# Designing a minibinder against ribosomal protein bS6

Our target is the small ribosomal subunit protein bS6 from the Bacteroidota/Chlorobiota group: MLSKKFYESYVIFDGNLDDSAIEDLIKKYESLFSKNEIDVVNIVRIGRKRLAYEIKRKVNGFYVCFEINSPPGLITKLERAYILDENILRYLTIFVSAKTLAEKDEHFKHKAIMQAKFEDTKAKELKEELEKSAELEKTADNENNESESSKEKAL

We start from this 94-residue helical minibinder: QSEKKREELINKLIKQLEEFKKTGSKEAAKKALKTLKQIIDEFGDDSDIKIDLLFLAEDVATALIKNGYTKLLKEYSATFGHSSILRVFREIIQ

The site is mostly beta strand. The target offers hydrophobic side chains at Tyr10, Ile12, Tyr63, Leu92 and Ile94, charges at Glu8, Lys49 and Arg90, and a loop carrying Ala52 and Tyr53. The binder lays its third helix across this surface, flanked by its first and fifth.

Every structure and binding effect you will see is a prediction, not a measurement. We compare each variant with the best design so far, our baseline.

## Aspartate 52 to glutamate

We first change the binder's aspartate 52 to glutamate, and predicted affinity decreases. In the third helix, Asp52 hydrogen-bonds to the target's Ala52 backbone and Tyr63. Glutamate loses both bonds and rests against the target's Lys49. The charge is the same, so the extra length probably spoils the fit.

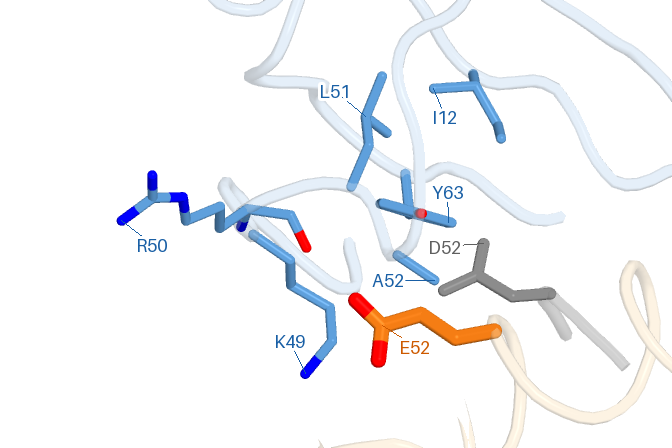
Aspartate 52 (gray) to glutamate (orange), with target residues including Lys49, Ala52 and Tyr63 in blue. Only one of the repeated predictions is pictured each time, with dashes for its possible hydrogen bonds; the text follows the consensus of the predictions, so the two can differ.

## Aspartate 52 to tryptophan

Tryptophan at the same position is a probable impairment. It lies against the target's Ala52, Tyr53 and Tyr63, still hydrogen-bonding to the last. But the binder's Asp48 loses its backbone hydrogen bond to the target's Lys49, and its Leu54 leaves the target's Ile94. Perhaps the bulky ring nudges its neighbors out of place.

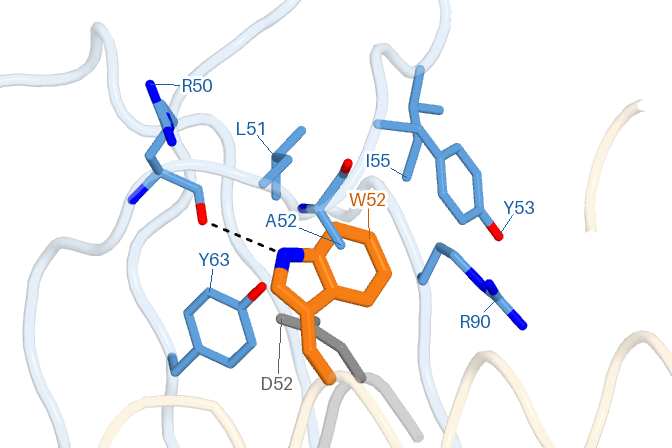
Aspartate 52 to tryptophan, near the target's Ala52, Tyr53 and Tyr63.

## Glutamate 3 to lysine, glutamate 8 to arginine, aspartate 52 to proline, isoleucine 93 to leucine

In silico, these four mutations together should lower affinity. Only position 52 holds steady contact with the target, where proline touches Tyr63 but gives up aspartate's hydrogen bonds. The binder's Asp48 also loses its backbone bond. We cannot assign the loss to any one mutation.

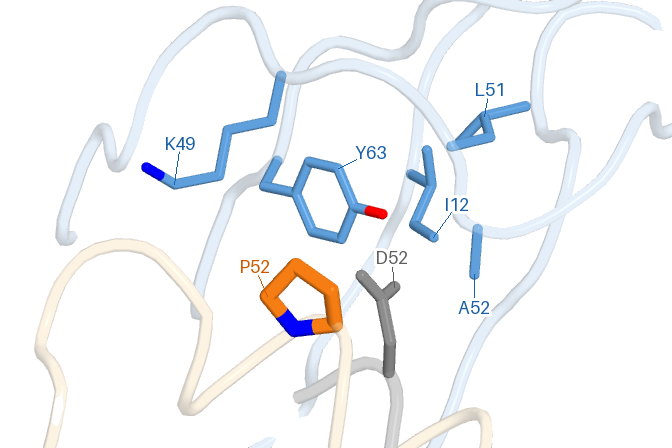
Aspartate 52 to proline, near the target's Lys49, Ala52 and Tyr63.

## Leucine 33 to phenylalanine

With leucine 33 changed to phenylalanine, predicted affinity increases, and we have a new baseline. Neither side chain, here in the second helix, makes lasting contact with the target. Elsewhere, the binder's Asp52 trades its bond to the target's Ala52 backbone for a salt bridge with Lys49. Any benefit is presumably indirect.

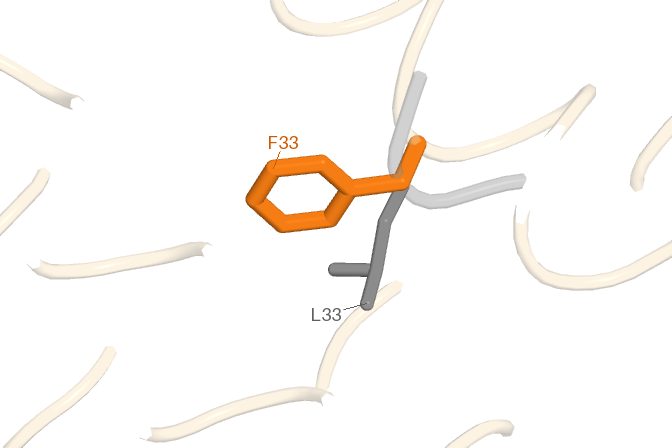
Leucine 33 to phenylalanine, with no target residue close enough to show.

## Phenylalanine 55 to glutamate

Phenylalanine 55 to glutamate is a probable severe impairment. From the third helix, Phe55 nestles among the target's Ile12, Arg90, Tyr91 and Leu92. With glutamate, no reliable bound arrangement emerges. A charge is likely a poor substitute for a ring in this largely nonpolar spot.

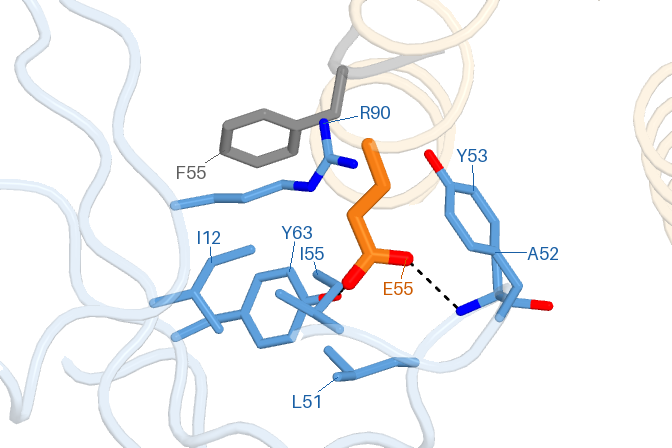
Phenylalanine 55 to glutamate, near the target's Ile12, Tyr63 and Arg90.

## Isoleucine 10 to leucine, phenylalanine 55 to valine

In silico, this pair should lower affinity sharply. Binder position 10, in the first helix, only grazes the target's Ala52 either way. Valine keeps just Arg90 of the ring's target partners. Although the mutations come together, this suggests that a small hydrophobic side chain cannot fill the space.

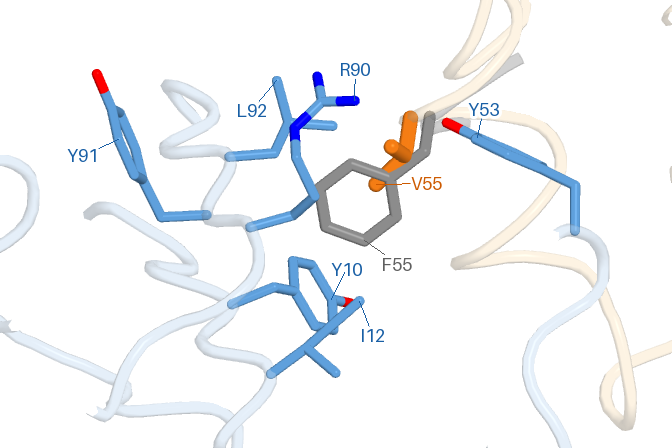
Phenylalanine 55 to valine, near the target's Ile12, Arg90 and Leu92.

## Isoleucine 14 to tryptophan

When isoleucine 14 becomes tryptophan, predicted affinity falls. Both reach from the first helix to the target's Tyr53, and the binder's Glu91 even gains packing against the target's Ile94 and Phe95. The contacts do not explain this loss.

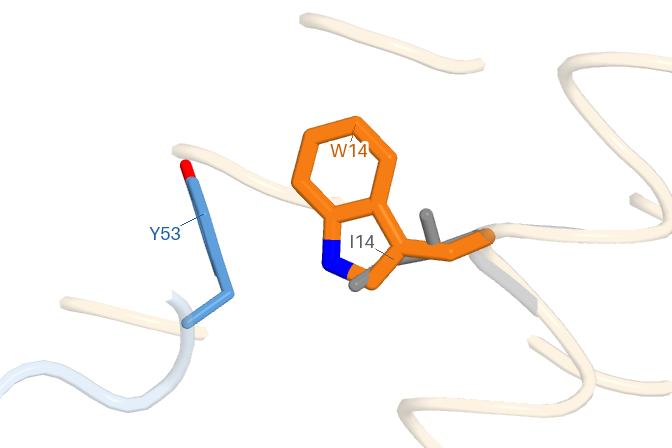
Isoleucine 14 to tryptophan beside the target's Tyr53, with the old binder laid onto the new pose.

## Phenylalanine 55 to valine, leucine 56 to isoleucine, glutamate 58 to proline, glutamate 91 to arginine

This combination is probably a major impairment. The binder shifts, taking Val55 toward the target's Ala52, Tyr53 and Ile55. Ile56 adds contact with the target's Ala52, while Arg91 just brushes its Ile94. Pro58 forfeits the salt bridge to the target's Arg90 and may also distort the helix. We cannot separate these effects.

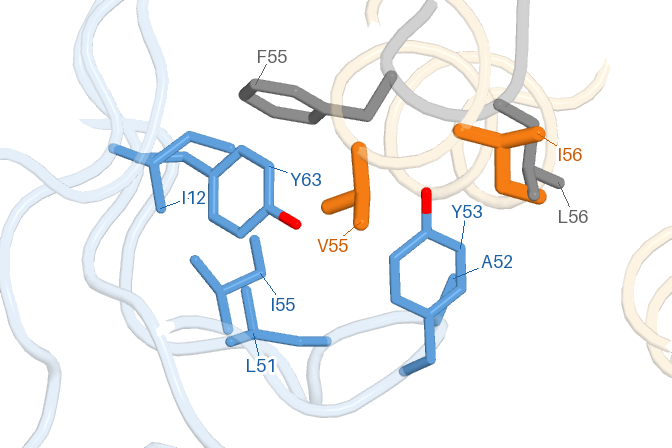
Phenylalanine 55 to valine and leucine 56 to isoleucine near the target's Ala52, Tyr53 and Ile55, with the old binder laid onto the new pose.

## Glutamate 91 to glutamine

In silico, glutamate 91 to glutamine should raise affinity, so we carry it forward. In the fifth helix, glutamate hardly reaches the target's Thr93 and Phe95. Glutamine hydrogen-bonds to the backbone of both. Notice the chemistry: an amide can donate as well as accept hydrogen bonds, which plausibly suits an exposed strand backbone.

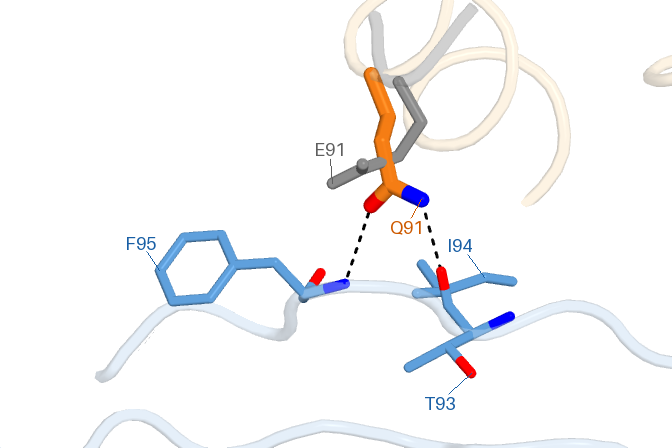
Glutamate 91 to glutamine, beside the target's Thr93, Ile94 and Phe95.

## Arginine 87 to phenylalanine, glutamine 91 to leucine

With these two mutations in the fifth helix, predicted affinity drops. Binder position 87 exchanges contact with the target's Ile94 for Thr100. Leucine's side chain cannot make glutamine's hydrogen bonds, a likely cost, though position 87 may contribute too.

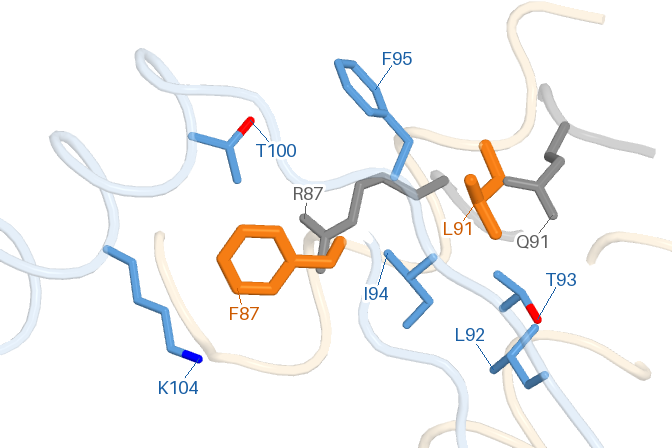
Arginine 87 to phenylalanine and glutamine 91 to leucine, near the target's Thr93, Ile94, Phe95 and Thr100.

## Phenylalanine 55 to tyrosine, glutamate 58 to lysine

This pair is a probable impairment. Tyrosine preserves the ring's packing and adds a hydrogen bond to the target's Tyr10 backbone. Lysine bonds to the target's Tyr91 backbone, but puts a positive charge beside Arg90, where glutamate had a salt bridge. Repulsion is a reasonable suspect; we have no variant with tyrosine alone.

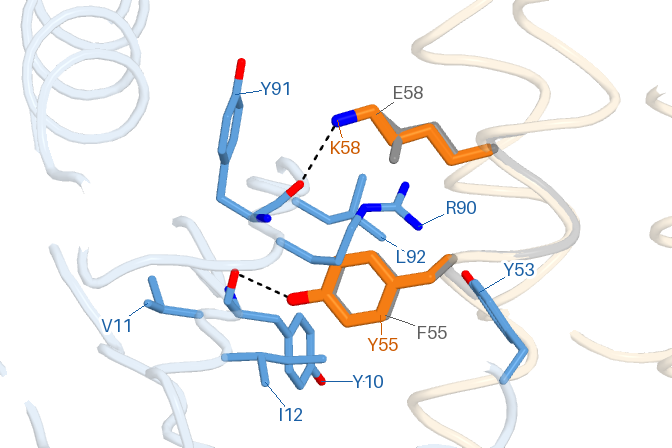
Phenylalanine 55 to tyrosine and glutamate 58 to lysine, near the target's Tyr10, Arg90 and Tyr91.

## Asparagine 11 to lysine, isoleucine 14 to valine, aspartate 52 to proline, leucine 54 to arginine

In silico, these four should raise affinity, and all enter the baseline. Leu54 simply leaned on the target's Tyr10; arginine hydrogen-bonds to it and forms a salt bridge with Glu8. Pro52 replaces polar bonds with packing against the target's Lys49 and Tyr63. Val14 touches the target's Ala52 as well as Tyr53, while position 11 stays clear of the interface.

The arginine is an attractive explanation, but it is never tested alone. And recall that Pro52 also appears in a losing variant, so context seems to matter.

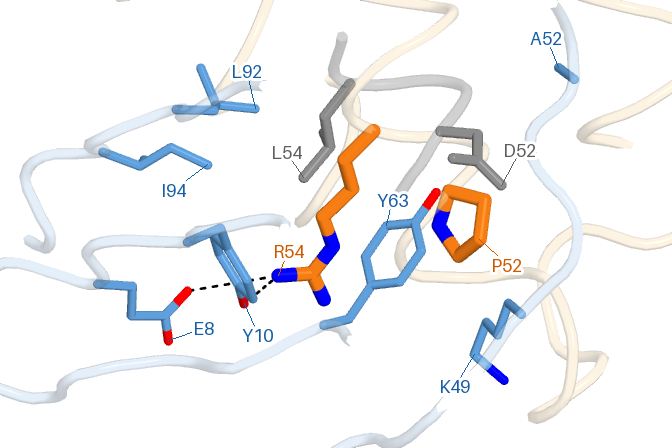
Aspartate 52 to proline and leucine 54 to arginine, near the target's Glu8, Tyr10, Lys49 and Tyr63.

## Serine 47 to aspartate

With serine 47 changed to aspartate, predicted affinity roughly matches the baseline, and we keep serine. Either loop residue only skims the target's Lys49, so the new charge apparently finds no useful partner.

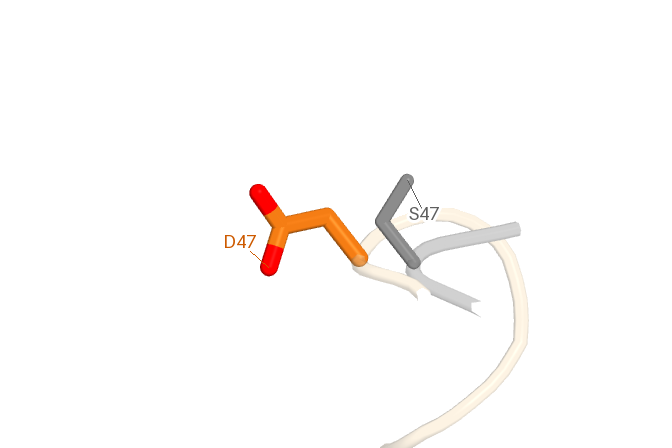
Serine 47 to aspartate, with no target residue near enough to draw.

## Arginine 54 to lysine, phenylalanine 55 to leucine

These look conservative, yet they are a probable severe impairment, leaving no dependable pose. Lysine lacks the broad guanidinium group that engages the target's Glu8 and Tyr10. Leucine lacks the flat ring, which by now touches the target's Tyr10 and Tyr63 too. Either loss, or both, could be responsible.

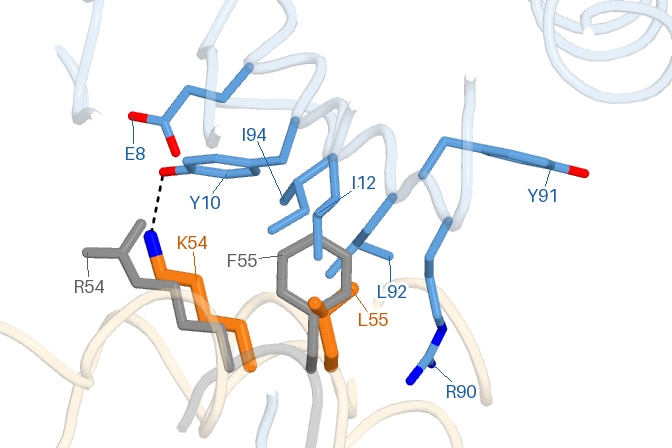
Arginine 54 to lysine and phenylalanine 55 to leucine, near the target's Glu8, Tyr10, Ile12 and Arg90.

## Isoleucine 40 to valine, isoleucine 65 to lysine

In silico, this pair should raise affinity, and we keep both. The positions lie in the second and third helices, without steady target contact before or after, so the interface offers no explanation.

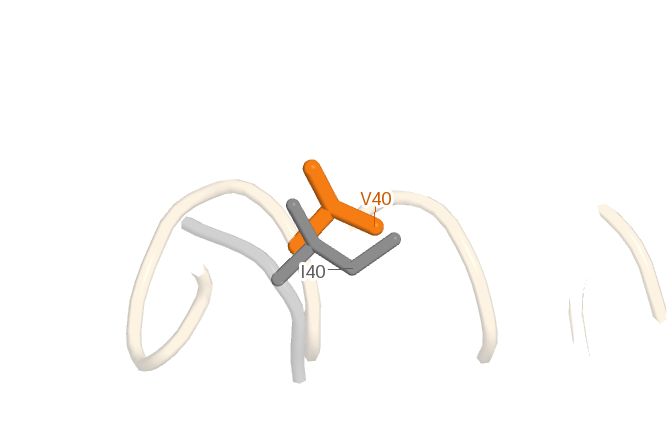
Isoleucine 40 to valine, with no target residue in drawing range.

## What this target wants

That variant is our best overall, with a confidently modelled interface and far stronger predicted binding than the start: QSEKKREELIKKLVKQLEEFKKTGSKEAAKKAFKTLKQIVDEFGDDSDIKIPLRFLAEDVATALKKNGYTKLLKEYSATFGHSSILRVFRQIIQ

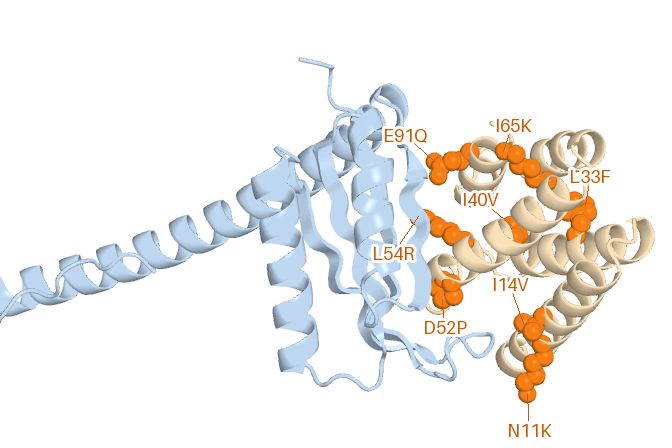
The final complex, with the target pale blue, the binder pale orange and the changed side chains as orange spheres.

So what do the predictions favor? At the center, they favor an aromatic ring at binder position 55, against the target's Tyr10, Ile12, Tyr63, Arg90 and Leu92. Every variant with a nonaromatic residue there fares far worse, though only glutamate is tested alone.

Around the ring, they favor complementary charges: the binder's Arg54 facing the target's Glu8, and its Glu58 and Asp59 facing Arg90. They favor an amide at binder position 91 for the target's Thr93 and Phe95 backbone, and compact side chains at binder positions 14 and 52, by the target's Tyr53 and Tyr63 respectively.

The things to avoid, on these predictions, are tryptophan at binder position 14 or 52, glutamate at 52, loss of the ring at 55 and, more tentatively, a positive charge beside the target's Arg90.